User: The target is a lysozyme inhibitor LprI family protein from Pseudoxanthomonas, and the binder is an antibody Fv. Where do they meet?

Target: MEELSARSRIPTSELRQLLDDCERTQRSMNICAFRNFVAWDLELDAALKAKRESASLQCRADLDRAHAAWEAERDRACYEETEVDAGGSMRPMLISGCKTDLTRARLVFVGKMDACP

Starting Fv: VH: EVQLQESGPSLVKPSQTLSLTCSVTGDSVTSNRWSWIRKFPGNKLEYMGYINHNGDTGYHPSLKSRISITRDTSKNQYYLQLNSVTTEDTATYYCASLRKGVWGAGTTVTVSS VL: DIVLTQSPATLSVTPGDSVSLSCRASQSITLLLHWYQQKSHESPRLLIKYIALLESGIPSRFSGSGSGTDFTLSINSVETEDFGMYFCQQRGRAPPTFGGGTKLEIK

Folding the sequences together gives this model.
Amino acid sequence: MEELSARSRIPTSELRQLLDDCERTQRSMNICAFRNFVAWDLELDAALKAKRESASLQCRADLDRAHAAWEAERDRACYEETEVDAGGSMRPMLISGCKTDLTRARLVFVGKMDACP
Amino acid sequence: EVQLQESGPSLVKPSQTLSLTCSVTGDSVTSNRWSWIRKFPGNKLEYMGYINHNGDTGYHPSLKSRISITRDTSKNQYYLQLNSVTTEDTATYYCASLRKGVWGAGTTVTVSS
Amino acid sequence: DIVLTQSPATLSVTPGDSVSLSCRASQSITLLLHWYQQKSHESPRLLIKYIALLESGIPSRFSGSGSGTDFTLSINSVETEDFGMYFCQQRGRAPPTFGGGTKLEIK
Repeated sequence: MEELSARSRIPTSELRQLLDDCERTQRSMNICAFRNFVAWDLELDAALKAKRESASLQCRADLDRAHAAWEAERDRACYEETEVDAGGSMRPMLISGCKTDLTRARLVFVGKMDACP
Repeated sequence: EVQLQESGPSLVKPSQTLSLTCSVTGDSVTSNRWSWIRKFPGNKLEYMGYINHNGDTGYHPSLKSRISITRDTSKNQYYLQLNSVTTEDTATYYCASLRKGVWGAGTTVTVSS
Repeated sequence: DIVLTQSPATLSVTPGDSVSLSCRASQSITLLLHWYQQKSHESPRLLIKYIALLESGIPSRFSGSGSGTDFTLSINSVETEDFGMYFCQQRGRAPPTFGGGTKLEIK
């Protein structure tokens, strides 16, 4: 809840109301989709932390640079993917769904990644 | 689940207009980007164009002078028209949503005298 | 247009073999590279989206990998229902483009 509030900039009391029924309004659908993205993003962060802990200083720098580059591209790709939905109230939900899928795909890649020495 | 079904003639004469229908179930024709894609003999796939949720269209440059994609929201259908066909337009035609990864089974159209 | 080149064109295997199918792009593809299976007279079936994410209902023997211009679909221990055509598809750069396909057939 606190992480979701920090990332969304929505107070926790309002989040509880929005998350009570993810199908009630478009705003509820958007925040429920965003919550799902945040959950997967935290899973990716944990997987990267585990790989980083077993890595040399050079490998850690390489991992950090690769992750930042991938994050930037994920966000750009999802913005472009939903461009046809621009101006619509469902666009945030679709962006969150796109980011969830790409984050889940990246988690597969990280899980198969060899540990650097 | 979203399902797509193509329908139309299997034989069209050269210089005529090819007209195909895609029937959409499980989603609204106004809630997605809907596409036409064709597969030539020899298995080459070509993206032909799309119609968006708001009715805007986009076409492959090689087809732009003779292609039209339209829809009927009351029937939940969208359509392909390809003018002035030649034997080179013989292909299996698919309707699809690439965002959802859902395609119809395809309909084979032969252009022949 | 981004050209996707698949190899081999045909791959003959015995059930139980493990295989890899290649898709190479003429320009770098960031994330929107997908894999489909198509059997005769059927709709294409989405297997893997975004390079590596299995679509719901797809067996775990399928996996995807790659980056830049080189992408791979892997099938661990081919089953009899896996025979058919496989093609890659990109939609990160307009227009969407497709590979020429790899036919997976019984040896």

Reply: At a largely helical site, where acidic side chains lie among hydrophobic ones. Heavy R99, light K49 and light R91 form salt bridges with target D85, D101 and E81, respectively. Light L31, Y50 and L53 cover the area around target L102 and A105, while heavy H53 rests against target V84. Numbering is sequential along each chain. All structures and binding effects here are computed rather than measured. Each step makes swaps in the parent, the best design so far.

User: How does heavy N52D/R99L with light L32D/L53E fare?

Reply: Predicted affinity falls sharply. The variant cannot be placed reliably, so only the old contacts offer clues. Leucine cannot keep heavy R99's salt bridge to target D85, and light L32D and L53E put acids near target E81 and D101. Charge repulsion is plausible, though no single swap can be blamed.

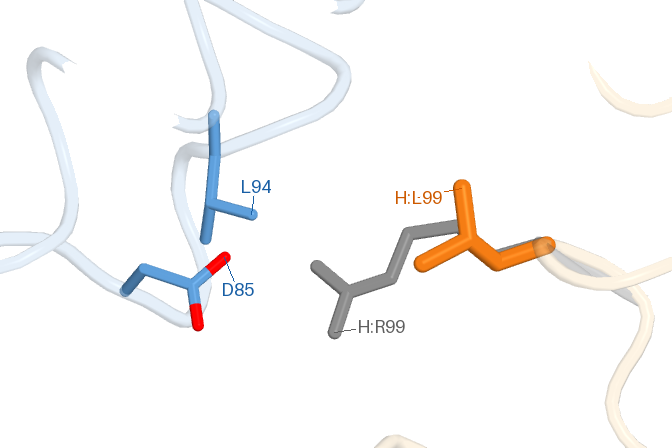
Heavy R99L near target D85 and L94, overlaid on the parent's pose, with the old side chain gray, the new one orange and target residues blue. Only one of the repeated predictions is pictured each time, with dashes for its possible hydrogen bonds; the discussion ignores those that don't recur across predictions.

User: What about light T30L/L31I/L53I/R93Y?

Reply: It ranks far lower, with no dependable binding geometry. In the parent, light L31 lies against target E73 and L102, and light L53 against target D101, R104 and A105. Isoleucine branches closer to the backbone and may fit these surfaces poorly, but the other swaps could contribute.

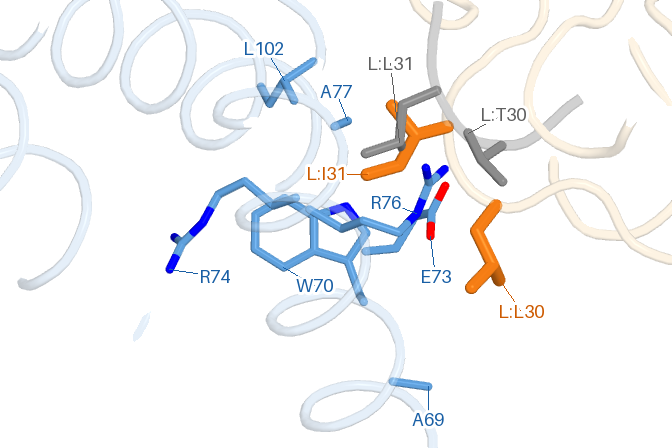
Light L31I and T30L, with target residues including W70, E73 and L102.

User: And light L31Y alone?

Reply: That is predicted to be severely damaging, and the pose becomes uncertain. The space this CDR-L1 leucine fills beside target E73 and L102 may be too tight for an aromatic ring.

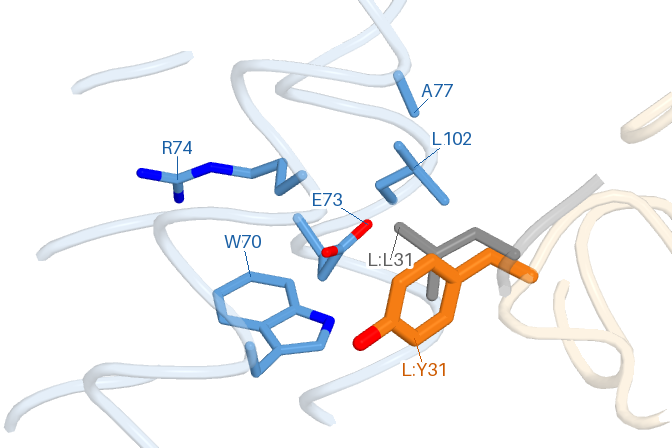
Light L31Y among target W70, E73, R74, A77 and L102.

User: What does light T30D/Y50D do?

Reply: Predicted affinity is far lower, and no trustworthy complex emerges. Light Y50, in CDR-L2, covers target D101 and L102 in the parent, while light T30 grazes target E73. The swaps remove a broad ring and bring acids toward acids, both probably costly.

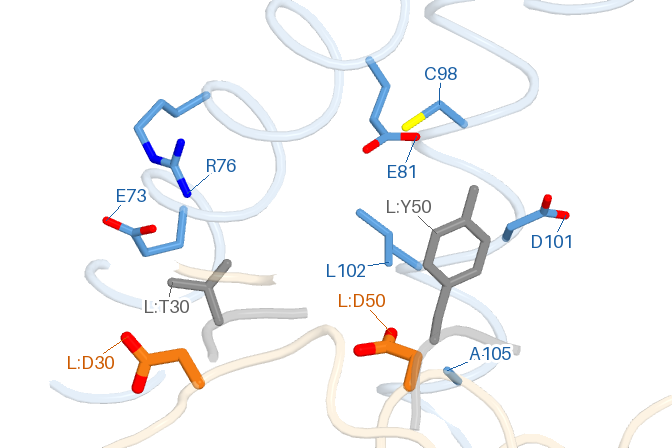
Light Y50D and T30D, with target residues including E73, D101 and L102.

User: How about heavy R99E with light L32V/Y50R/R91K?

Reply: This step ranks far below the parent and leaves the new contacts unresolved. Heavy R99E reverses the charge facing target D85, light Y50R removes the ring over target L102, and light R91K alters the partner of target E81. Their effects cannot be separated.

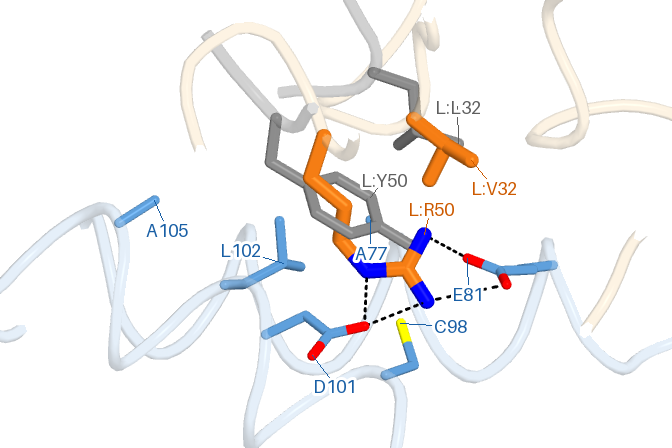
Light Y50R and L32V, with target residues including A77, E81 and L102.

User: What happens with light Y50M/L53K?

Reply: Predicted affinity drops steeply, again without a credible pose. Both original CDR-L2 residues lie against the helix bearing target D101. Flexible methionine and lysine may cover it less well, even though lysine offers a complementary charge.

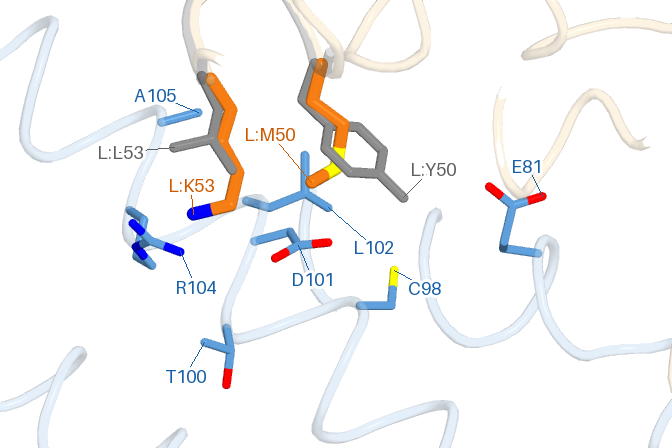
Light Y50M and L53K overlaid on the parent's pose, near target D101, L102, R104 and A105.

User: And heavy R33W?

Reply: It ranks lower. The CDR-H1 arginine only brushes target V84, whereas tryptophan sits firmly against it, so the added contact does not explain the result. Losing a positive charge near an acidic surface may outweigh it.

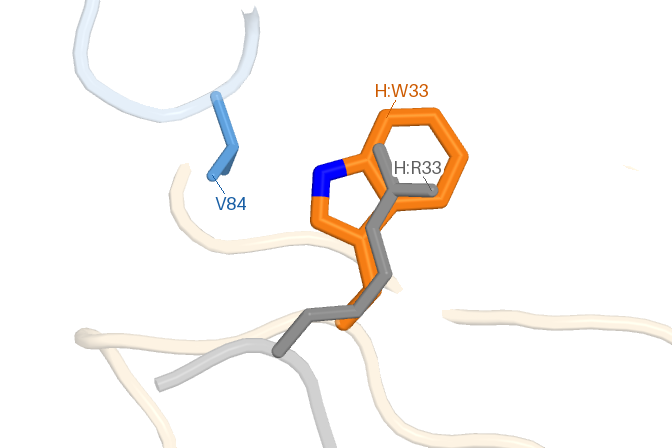
Heavy R33W beside target V84.

User: What of heavy N52D with light T30S/L32I/Y50W?

Reply: The combination is predicted to be damaging, so the starting design remains the parent. Light S30 gains a hydrogen bond to target E73, and light L31 reaches target W70. Light W50 keeps target L102 but trades D101 for C98. Heavy D52 and light I32 stay peripheral. The shifted ring or the extra acid might offset the gains.

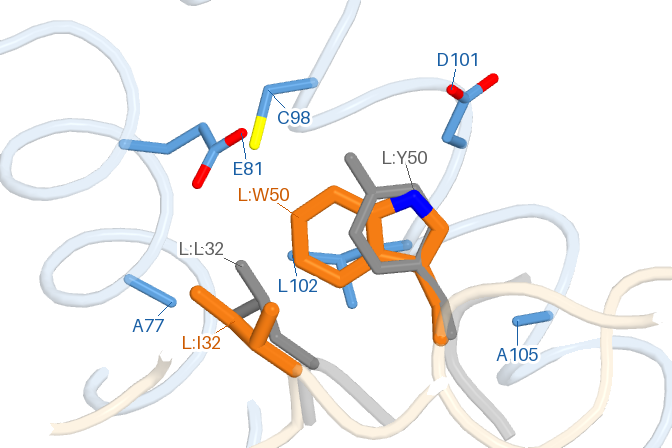
Light Y50W and L32I, with target residues including E81, C98, D101 and L102.

User: How does light L32T fare?

Reply: Predicted affinity rises, and this becomes the parent. Locally, a faint contact with target E81 gives way to a faint one with A77. The larger change is around target D85, which gains a salt bridge from heavy R33 and hydrogen bonds from heavy N52 and H53, as that histidine leaves target V84. The smaller side chain may let the Fv settle differently.

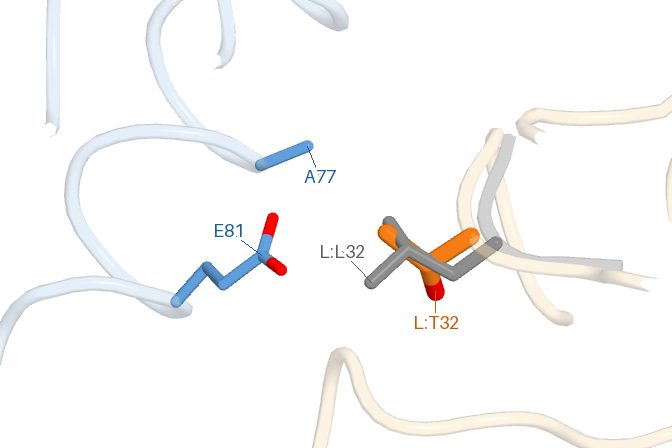
Light L32T beside target A77 and E81.

User: What about heavy S31R/H53Y with light T30S/P95L?

Reply: It ranks higher, and all four swaps carry forward. In CDR-H2, heavy Y53 keeps histidine's contact with target M90, lies against target D85 and hydrogen-bonds to its backbone. Light S30 turns a glancing contact with target E73 into a close, hydrogen-bonded one. Heavy R31 only skims target M90, light L95 makes no lasting contact, and light R91 loses its bridge to target E81. The tyrosine and serine are plausible contributors, but neither is isolated.

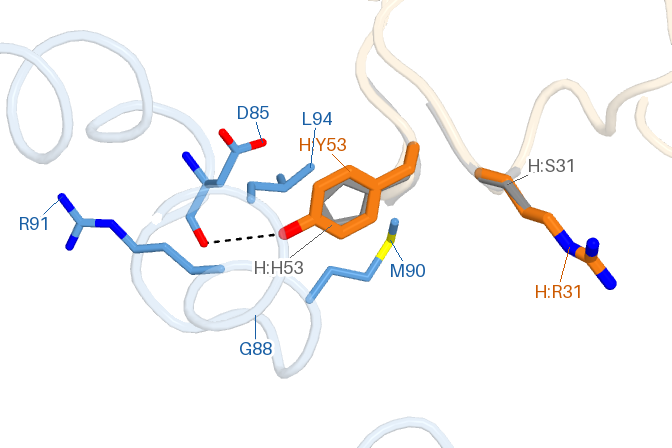
Heavy H53Y and S31R, with target residues including D85, G88 and M90.

User: And light T32G/L53M?

Reply: Predicted affinity is much lower. Glycine loses threonine's slight contacts with target A77 and E81, while methionine meets the same target residues as leucine, and light R91 regains its bridge. These contacts hardly explain so large a fall; added flexibility in the loop or side chain might.

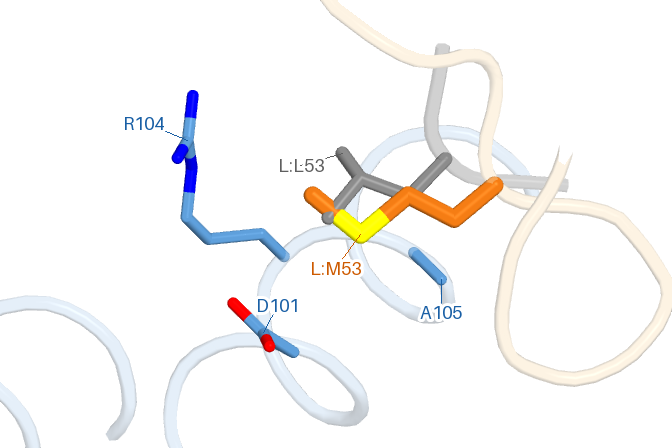
Light L53M beside target D101, R104 and A105.

User: What does heavy D56G do?

Reply: It is predicted to be tolerated, ranking about level with the parent, which stays. Neither residue at this CDR-H2 position steadily engages the target.

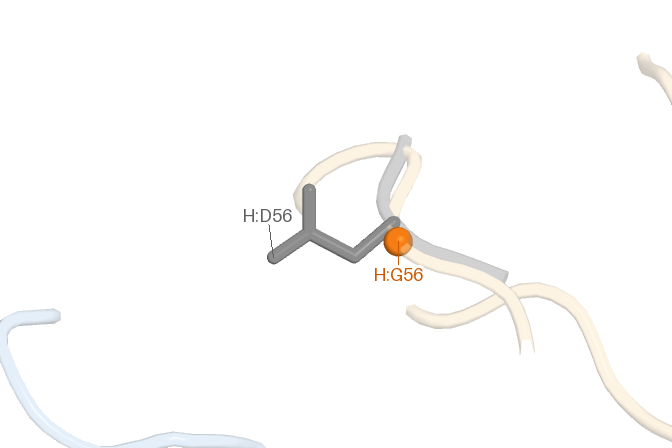
Heavy D56G, with no target residue close enough to be drawn.

User: How about heavy Y50H with light L31M?

Reply: The pair is predicted to be strongly damaging. Histidine loses the tyrosine's contact with target V84, and heavy N52 loses its hydrogen bond to target D85, although light R91's bridge returns. Light M31 meets target W70, E73, R74 and L102, as leucine does in the parent. Either the heavy-chain losses or a poorer methionine fit could be responsible.

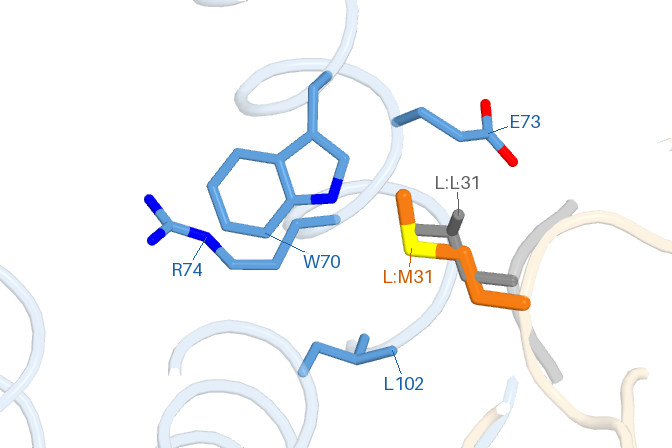
Light L31M among target W70, E73, R74 and L102.

User: What happens with light L53S/R91K?

Reply: Predicted affinity falls a long way. Serine scarcely reaches target D101 and A105, where leucine covers both along with R104. Light K91, in CDR-L3, replaces a marginal contact with a hydrogen bond to the backbone of target E81. Lost nonpolar coverage is a reasonable explanation, though the lysine may share the blame.

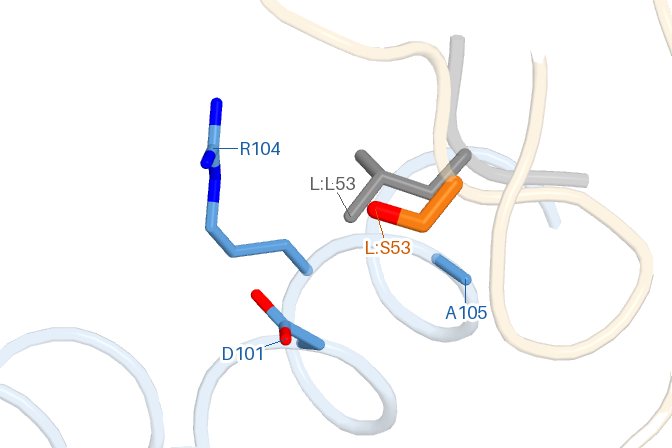
Light L53S beside target D101, R104 and A105.

User: And light I29V/L95P?

Reply: Predicted affinity is essentially unchanged, so the parent stays. Neither position holds a target contact before or after. Light R91's bridge to target E81 reappears without evident benefit.

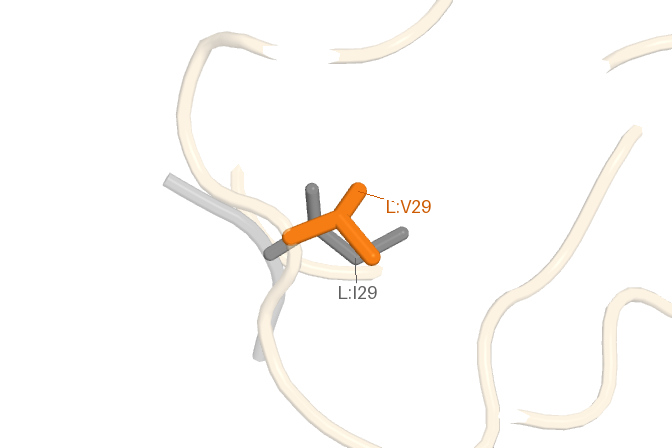
Light I29V, with no target residue near enough to show.

User: What about heavy Y50G with light T32L?

Reply: This step is predicted to be advantageous and gives the new parent. Light L32 now sits snugly against target A77 and E81, which threonine only grazes, and light R91's bridge returns. Glycine gives up heavy Y50's contact with target V84, heavy R33 loses its bridge to target D85, and light S30 sits less closely on target E73. Since threonine outranks leucine in the starting design, the preference at light 32 seems to depend on other residues. Removing the heavy-chain ring may allow a different fit.

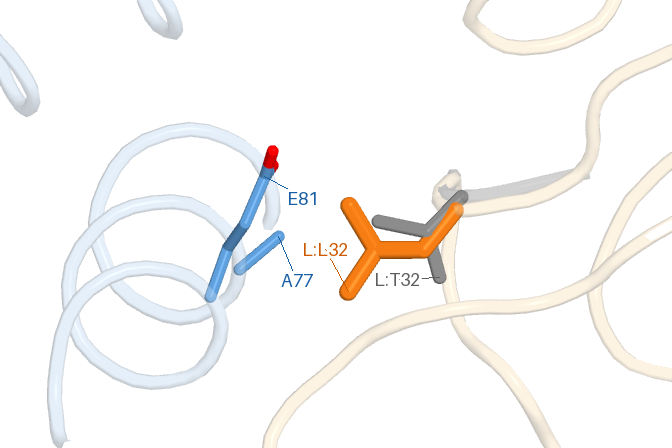
Light T32L beside target A77 and E81.

User: Which design is best overall?

Reply: That latest parent, which ranks far above the start and has a confidently predicted interface. Its net swaps are heavy S31R/Y50G/H53Y and light T30S/P95L.

Final Fv: VH: EVQLQESGPSLVKPSQTLSLTCSVTGDSVTRNRWSWIRKFPGNKLEYMGGINYNGDTGYHPSLKSRISITRDTSKNQYYLQLNSVTTEDTATYYCASLRKGVWGAGTTVTVSS VL: DIVLTQSPATLSVTPGDSVSLSCRASQSISLLLHWYQQKSHESPRLLIKYIALLESGIPSRFSGSGSGTDFTLSINSVETEDFGMYFCQQRGRALPTFGGGTKLEIK

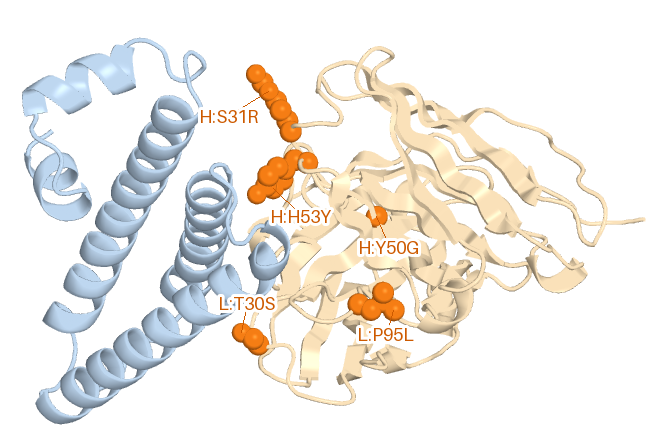
The whole final complex, with the target pale blue, the binder pale orange and side chains that differ from the start as orange spheres.

User: What does this target want from a binder?

Reply: The predictions favor well-fitted nonpolar and aromatic side chains on the helices: leucine at light 31 and tyrosine at light 50 around target L102, and leucine at light 53 by target A105. Every variant replacing one of these ranks lower, although only light L31Y is tested alone.

Around them, the favored design meets acids with positive charges: heavy R99 with target D85, light K49 with D101, light R93 with E83 and light R91 with E81, though that last bridge does not track the ranking. Heavy N52 and Y53 hydrogen-bond to target D85, with the tyrosine also covering target G88 and M90, and light S30 offers a small hydroxyl to target E73. Light 32 suits threonine or leucine depending on context, while heavy 56 and light 29 and 95 appear permissive.

The predictions argue against adding acids opposite the target's acids, putting a bulky ring at light 31 or heavy 33, and assuming that similar hydrophobic residues are interchangeable.